Client: The target is bacterial dTDP-4-dehydrorhamnose 3,5-epimerase: MNVRKTAIEGVLVFEPKVYPDVRGRFYEGWRANAYQEAGILDAFVQDNLSISKKNVLRGLHVHHRQGQMVSIIEGQVLDVVVDVRPHSPTFRQHLCFELSSDTPQQIYMPPGYAHGFYVRSEQAILHYKATRYYDPSEEEGIAWNDPTLAIAWPTGAPILSERDQGFLPLNA

The starting nanobody, numbered sequentially along its chain: QVQLQESGGGLVQAGGSLRLSCVASGRPISELQNVWFRQAPGKERKFVAAIRDDQTGYAESVKGRFTISRDNAKNTVHLQMNSLKPEDTAVYYCHSQPIRGNQQYWGKGTQVTVSS

Folding the sequences together gives this model.
């Protein structure tokens, strides 16, 4: 398991070792001690799956009390994490990750960061591990196309839920 | 529980104007993100405009022609629609959601018809 820090404090990338052979490939999908040794001390208590078709965008969503570990089981997505902490030295900066089931990565974000993704493949299956049970009273939305964030999404016309379409830009 | 009631729809000629209103009850609109959606016949419901506090957002197709506003004292959201085009013909729905949370509230809609 390779572990990388990113330019945004608290956002970590985990890269499992992949073992290919003539049948396909094998890798560890979860290894608790790797995350604990990297400083993630909260237990992960809920796993979620999203199954999305091409051109779907989900986000941007903020969970104020829940950390998340995001990985891809099938397909390819552009995954985005935004630092929305008002006093952070990286406030309003974002990171883009090309997540693919062919090259597994696990992206950890602490509570209070914004997250979204766009589906490039015909289908994508994302797996989320959460450090707290989902609580909608602690979930907030930010416009996917916030002009100040200037996220380089592959299209200006993704498929969004009605809820996500209604989000407004991050306040200054 | 939030209830939403739209009004102000009707028939108008291209180039004309209409003002839609959405009266909310059960909760102050100052605690909500308020949104207008529209649905043309045979099409999916699409975002038009949103307001939360002093922030607004618009679909590209209506920027510069439509203005969303609110009156907190009357618990009412408005959509001023200017320079109307036939492609603006739709049922317009008032929608609200909490700033934090996933509950969505919908009005029954008001018909806007723009003749050429």
């Amino acid at each position: 398991m390779n572990v990388r820090k990113t330019a945004i404090e608290g956002v970590l990338v985990f890269e499992p070792k992949v073992y290919p052979d003539v049948r396909g490939r094998f890798y560890e999908g979860w290894r608790a001690n790797a995350y604990q040794e990297a400083g993630i001390l909260d237990a992960f208590v809920q796993d979620n799956l999203s199954i999305s078709k091409k051109n779907v965008l989900r986000g941007l969503h903020v969970h104020h009390r829940q950390g998340q570990m995001v990985s891809i089981i099938e397909g390819q997505v552009l995954d985005v994490v935004v630092d929305v902490r008002p006093h952070s030295p990286t406030f309003r900066q974002h990171l883009c990750f090309e997540l693919s089931s062919d090259t597994p990565q696990q992206i950890y974000m602490p509570p209070g960061y914004a997250h979204g993704f766009y589906v490039r493949s015909e289908q994508a299956i994302l797996h989320y591990k959460a450090t707290r049970y989902y609580d909608p009273s602690e979930e907030e939305g930010i416009a996917w196309n916030d002009p100040t964030l200037a996220i380089a999404w592959p299209t200006g016309a993704p498929i969004l839920s009605e809820r996500d379409q209604g989000f407004l830009p991050l306040n200054a | 529980q939030v209830q939403l009631q739209e009004s102000g729809g009707g028939l108008v000629q291209a180039g004309g104007s209409l003002r839609l209103s959405c009266v909310a009850s059960g909760r102050p609109i100052s605690e909500l993100q308020n949104v207008w959606f529209r649905q043309a016949p045979g099409k999916e419901r699409k975002f038009v405009a949103a307001i939360r506090d002093d922030q607004t957002g618009y679909a590209e197709s209506v920027k510069g022609r439509f203005t969303i506003s609110r009156d907190n004292a009357k618990n009412t959201v408005h959509l001023q629609m200017n320079s109307l085009k036939p492609e603006d013909t739709a049922v317009y729905y008032c929608h609200s959601q909490p700033i934090r949370g996933n509950q969505q509230y919908w009005g029954k809609g008001t018909q806007v018809t723009v003749s050429s």

Consultant: The structures are models, and every effect on binding is a prediction drawn from them, not a measurement.

Client: Does binding survive R100D, in CDR3, intact?

Consultant: No, it is predicted to weaken sharply. The binder's Arg100 hydrogen-bonds to the target's His64, rests against His64 and Ser137, and forms a salt bridge with Glu140. With aspartate, the mutant has no reliable modelled pose. A short acidic side chain probably cannot reach those partners and may be repelled by Glu140. Arg100 stays.

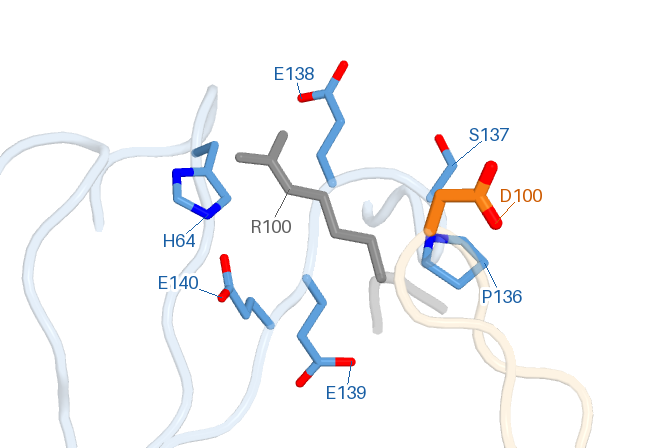
R100D laid onto the earlier design's pose near target His64, Ser137 and Glu140, with the old side chain gray, the new one orange and target residues blue. Only one of the repeated predictions is pictured each time, with dashes for its possible hydrogen bonds; the text goes by what most predictions agree on, which may be fewer bonds.

Client: Is the R100K mutant predicted to be the better binder?

Consultant: No, predicted worse. Lysine still lies against the target's His64, but the hydrogen bond, the Ser137 contact and the Glu140 salt bridge disappear. Positive charge alone seems insufficient: arginine's broad, flat guanidinium group can engage several partners at once, which lysine's single amine does less easily. We keep arginine.

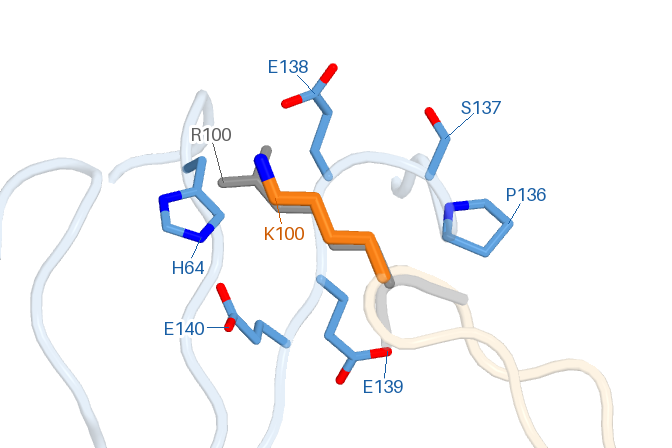
R100K beside target His64, Ser137 and Glu140.

Client: Claim: Q55R, in CDR2, makes a better binder than the running best. Agree or disagree?

Consultant: Agree, it is predicted to bind better. Gln55 hydrogen-bonds to the target's Pro169 backbone and to Asn171. Arginine keeps the Pro169 bond but lacks the one to Asn171 in this model, so the contacts don't explain the gain. Its long, flexible side chain may suit this loop at the target's C-terminal end. Q55R joins the running best.

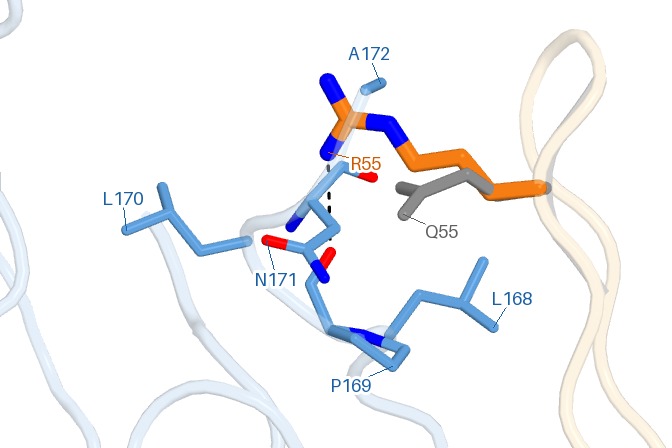
Q55R beside the target stretch from Leu168 to Ala172.

Client: Briefly: G57A, also in CDR2, and binding?

Consultant: It improves the predicted binding. Glycine and alanine both only graze the target's Leu168. Elsewhere, the binder's Arg55 gains contact with Leu168 and Ile99 with Glu140, while Phe47 loses contact with Gly166. Alanine allows fewer backbone conformations than glycine, so it may help indirectly by steadying CDR2. G57A is carried forward.

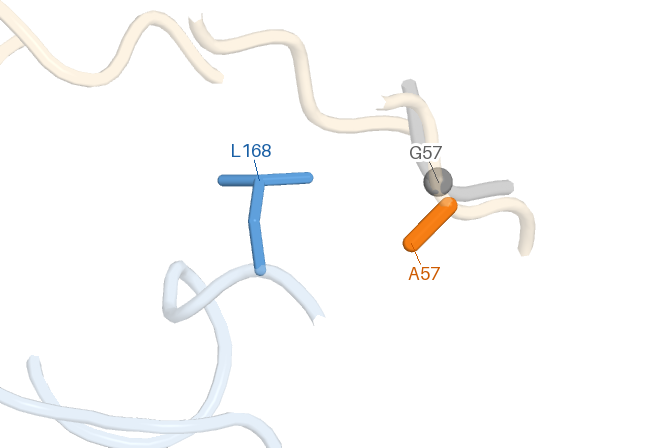
G57A near target Leu168.

Client: Can the mutant with D54Q and R55Y, both in CDR2, out-bind the running best?

Consultant: No, it falls far short in the prediction. Position 54 has no lasting target contact with either residue. In the running best, Arg55 lies against the target's Leu168 and Asn171 and hydrogen-bonds to both Asn171 and the Pro169 backbone. Tyrosine holds only Asn171, and the binder's Gln33 also loses Leu168. A stiff ring may follow this loop poorly, but D54Q could contribute by altering CDR2 itself. Neither swap is kept.

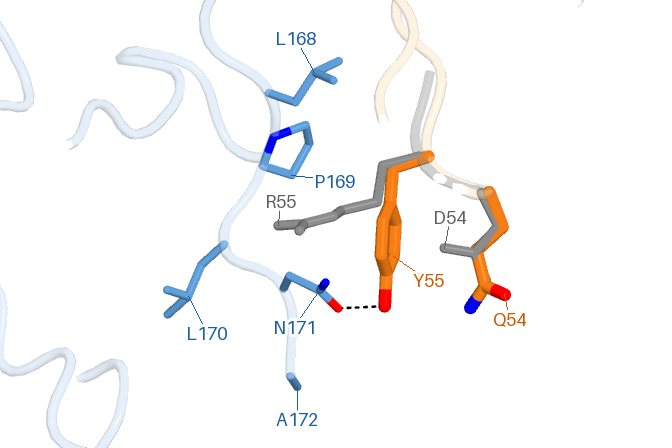
R55Y and D54Q, with the target stretch from Leu168 to Ala172.

Client: Does binding survive T56F, in the same loop, intact?

Consultant: Yes, it is predicted to be about unchanged. Threonine only brushes the target's Leu168 and Pro169, and phenylalanine does no more. A large hydrophobic group usually helps when it is buried, and this ring seems to find little to cover. The running best stands.

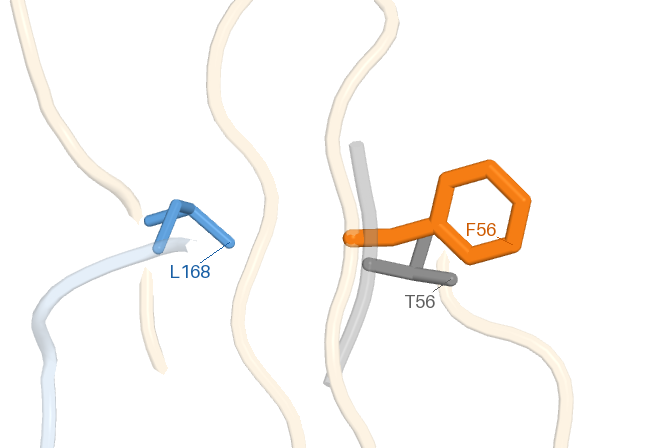
T56F near target Leu168.

Client: Is the T56L mutant predicted to be the better binder?

Consultant: No, predicted comparable. Leucine has the same glancing contact with the target's Leu168 and Pro169, and the neighbouring Arg55 stops resting against Asn171. Position 56 appears to be a tolerant spot at the edge of the interface. Threonine stays.

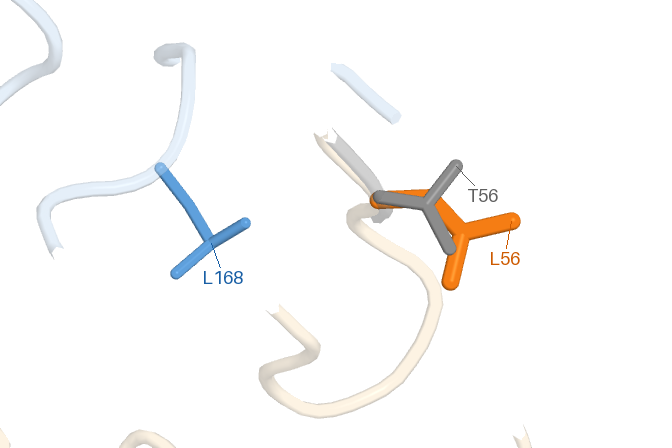
T56L near target Leu168.

Client: Claim: V35I in CDR1 with R52K in CDR2 beats the running best. Agree or disagree?

Consultant: Disagree; it is predicted to bind far worse. Isoleucine sits against the target's Gly166, as valine does. Lysine keeps Arg52's contact with Leu168 but loses its salt bridge to Glu140. The binder's Arg55 also loses Leu168, although Arg45 gains packing against Glu162 and Phe47 a backbone hydrogen bond to Gln165. Extra bulk against Gly166, the missing salt bridge, or both could be responsible. Neither swap is kept.

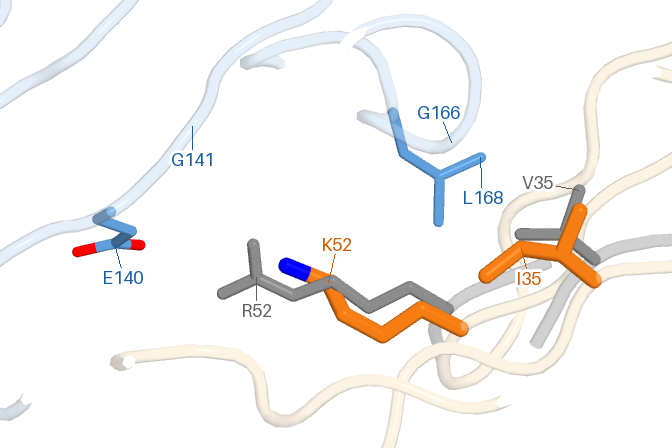
R52K and V35I, with target Glu140, Gly141, Gly166 and Leu168.

Client: Briefly: Q103A, in CDR3, and binding?

Consultant: Essentially no predicted effect. Neither glutamine nor alanine holds a consistent contact with the target, so trimming this side chain probably takes nothing from the interface. The running best keeps Gln103.

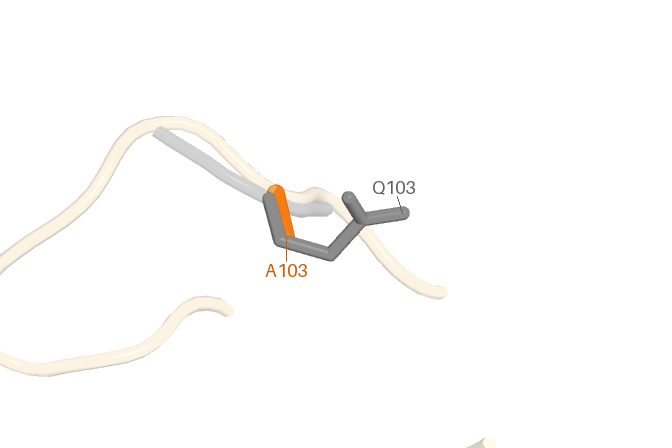
Q103A, with no target residue close enough to be drawn.

Client: Can the R55S mutant out-bind the running best?

Consultant: No, it is predicted to fall short. Serine still touches the target's Leu168, but gives up arginine's packing against Asn171 and its hydrogen bonds to Asn171 and the Pro169 backbone. Its hydroxyl can form hydrogen bonds, but probably sits too close to the binder's backbone to reach these partners. Arg55 remains.

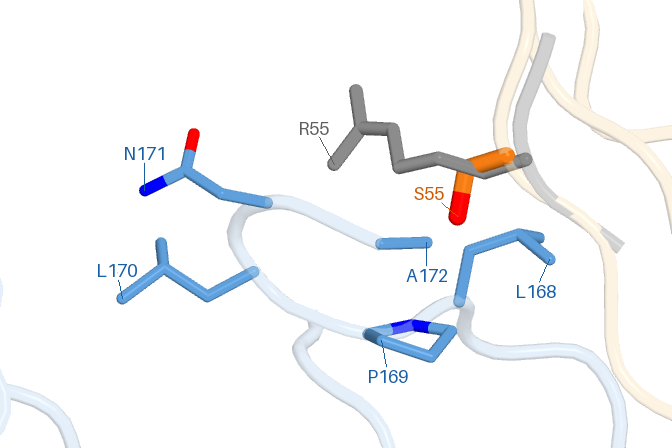
R55S beside the target stretch from Leu168 to Ala172.

Client: Does binding survive Q33I, in CDR1, together with R55I?

Consultant: Yes, the prediction is about level with the running best. Gln33 rests against the target's Leu168, whereas Ile33 only skims Gly166, Phe167 and Leu168. Ile55 keeps Leu168 but loses the Pro169 and Asn171 contacts, and the binder's Val35 loses Gly166. Those losses don't explain a tie. Hydrophobic side chains around Leu168 may compensate, but the two swaps cannot be separated, and neither is adopted.

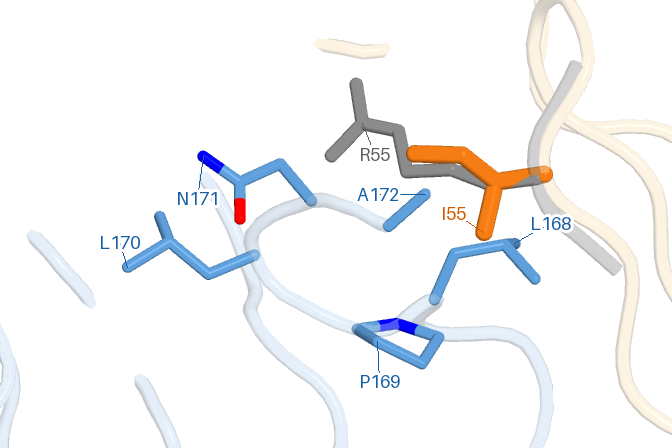
R55I beside the target stretch from Leu168 to Ala172.

Client: Is the V35N mutant predicted to be the better binder?

Consultant: No, predicted far worse. Valine fits against the target's Gly166, while asparagine hardly meets it. The binder also loses Ala50's contact with Leu168, Arg52's salt bridge to Glu140 and Arg55's bond to the Pro169 backbone. It gains hydrogen bonds from Gln33 to the Gly166 backbone and from Phe47's backbone to Gln165, plus Arg45 packing against Glu162. I infer that a polar amide suits this close contact poorly and shifts the surrounding fit. Val35 stays.

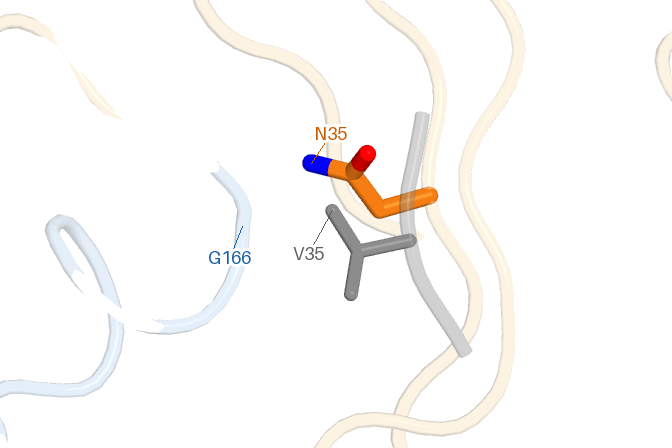
V35N near target Gly166.

Client: Claim: G101Y, in CDR3, makes a better binder than the running best. Agree or disagree?

Consultant: Disagree; it is predicted to bind far worse. Gly101 uses its backbone to hydrogen-bond with the target's Arg163 and with the backbones of Pro136 and Glu139. With tyrosine, the modelling settles on no dependable pose. Such bonds require a close approach, which probably leaves no room for a ring. Glycine stays.

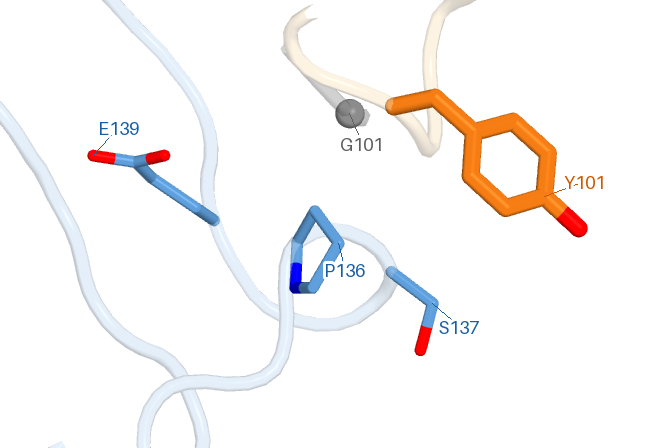
G101Y beside target Pro136, Ser137 and Glu139.

Client: Briefly: Q33N with T56F, and binding?

Consultant: The pair improves the predicted binding. Asn33 keeps glutamine's contact with the target's Leu168 and adds a hydrogen bond to the Gly166 backbone, a bond Gln33 makes in the starting design but not in the running best. Phe56 again only grazes Leu168 and Pro169. The binder's Gln97 gains contact with Gly166, while Arg52 loses its Glu140 salt bridge. Since T56F alone makes little difference, Q33N is the likelier cause, perhaps because the shorter amide is better placed for that bond. Both swaps join the running best.

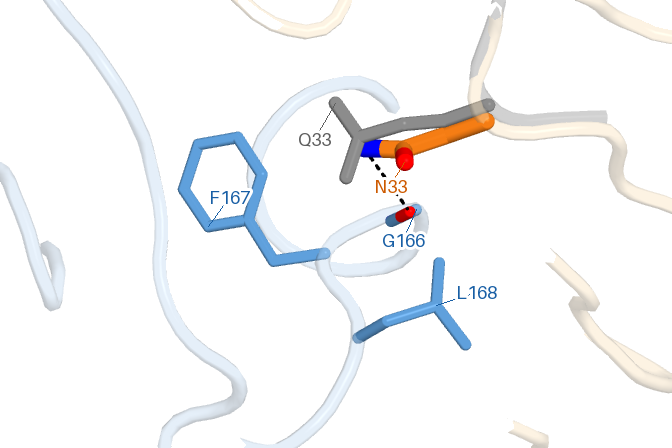
Q33N beside target Gly166, Phe167 and Leu168.

Client: Can the mutant with V35S in CDR1 and Q97D in CDR3 out-bind the running best?

Consultant: No, it is predicted to fall far short. Val35 and Gln97 both lie against the target's Gly166, and Gln97 also rests on Arg163 and hydrogen-bonds to its backbone. The mutant has no trustworthy pose, so its contacts cannot be read. Serine offers less nonpolar surface than valine, and aspartate lacks glutamine's reach and its ability to donate a hydrogen bond. Either change could be to blame, and both are dropped.

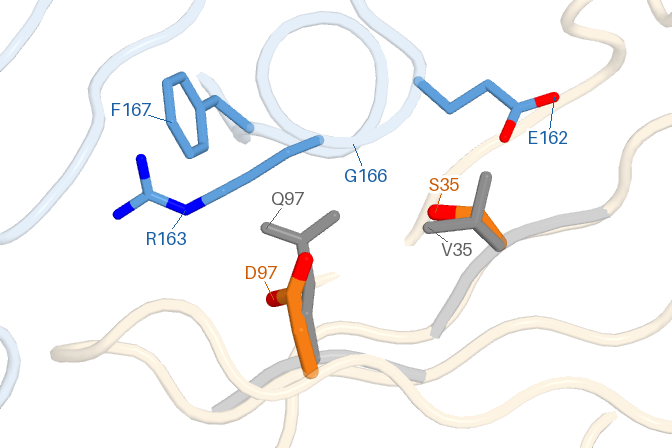
Q97D and V35S laid onto the earlier design's pose, with target Glu162, Arg163, Gly166 and Phe167.

Client: Does binding survive G101A intact?

Consultant: No, it is predicted to weaken. Alanine keeps the backbone hydrogen bond to the target's Pro136 but loses those to Glu139 and Arg163. Even a methyl group seems to crowd the site or change the loop's shape, which fits the larger loss with tyrosine. Gly101 is retained.

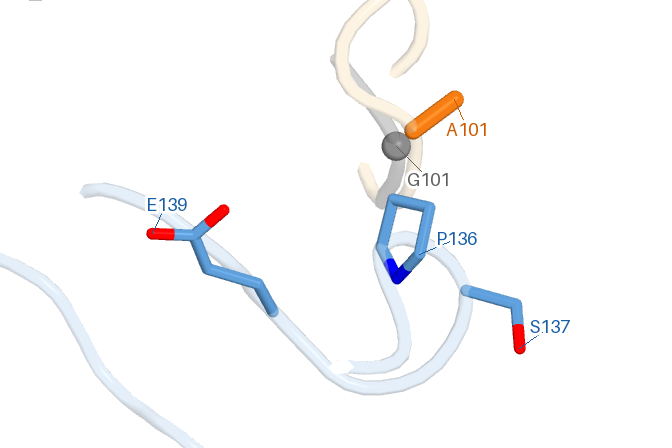
G101A beside target Pro136, Ser137 and Glu139.

Client: Which design is best overall?

Consultant: The one carrying Q33N, Q55R, T56F and G57A. It has a confidently modelled interface and is predicted to bind far better than the start.

Its sequence: QVQLQESGGGLVQAGGSLRLSCVASGRPISELNNVWFRQAPGKERKFVAAIRDDRFAYAESVKGRFTISRDNAKNTVHLQMNSLKPEDTAVYYCHSQPIRGNQQYWGKGTQVTVSS

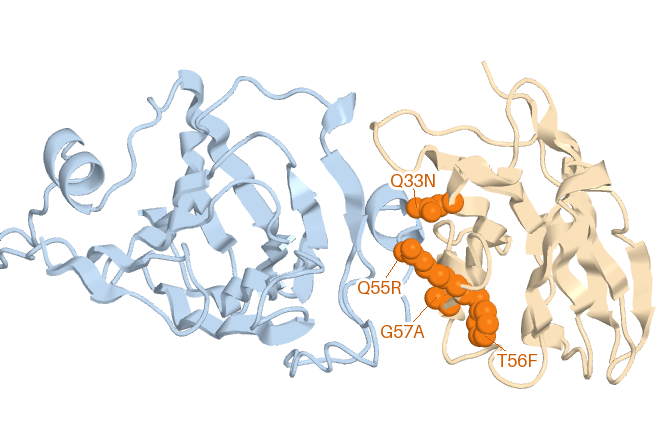
The whole final complex, with the target pale blue, the binder pale orange and the side chains that differ from the start as orange spheres.

Client: What does this target want from a binder?

Consultant: In CDR3, the predictions favor arginine at 100, engaging the target's His64, Ser137 and Glu140, and glycine at 101, whose backbone bonds to Pro136, Glu139 and Arg163. Avoid lysine or aspartate at 100, and added bulk at 101.

Around the target's Gly166 and Leu168, they favor a small hydrophobic valine at 35 and probably asparagine at 33. Avoid polar residues at 35, particularly asparagine. Gln97 and Arg52 are sensible to retain, though each is changed only in a pair, and the best design does without Arg52's salt bridge.

Along the target's Leu168 to Asn171, they favor arginine at 55 over glutamine or serine, with alanine at 57 as likely support. The binder's framework residues Phe37, Arg45, Phe47 and Trp106 cover the target's Glu162 and Gln165, but remain untested. Binder positions 56 and 103 tolerate the swaps tried, with little predicted gain from changing either alone.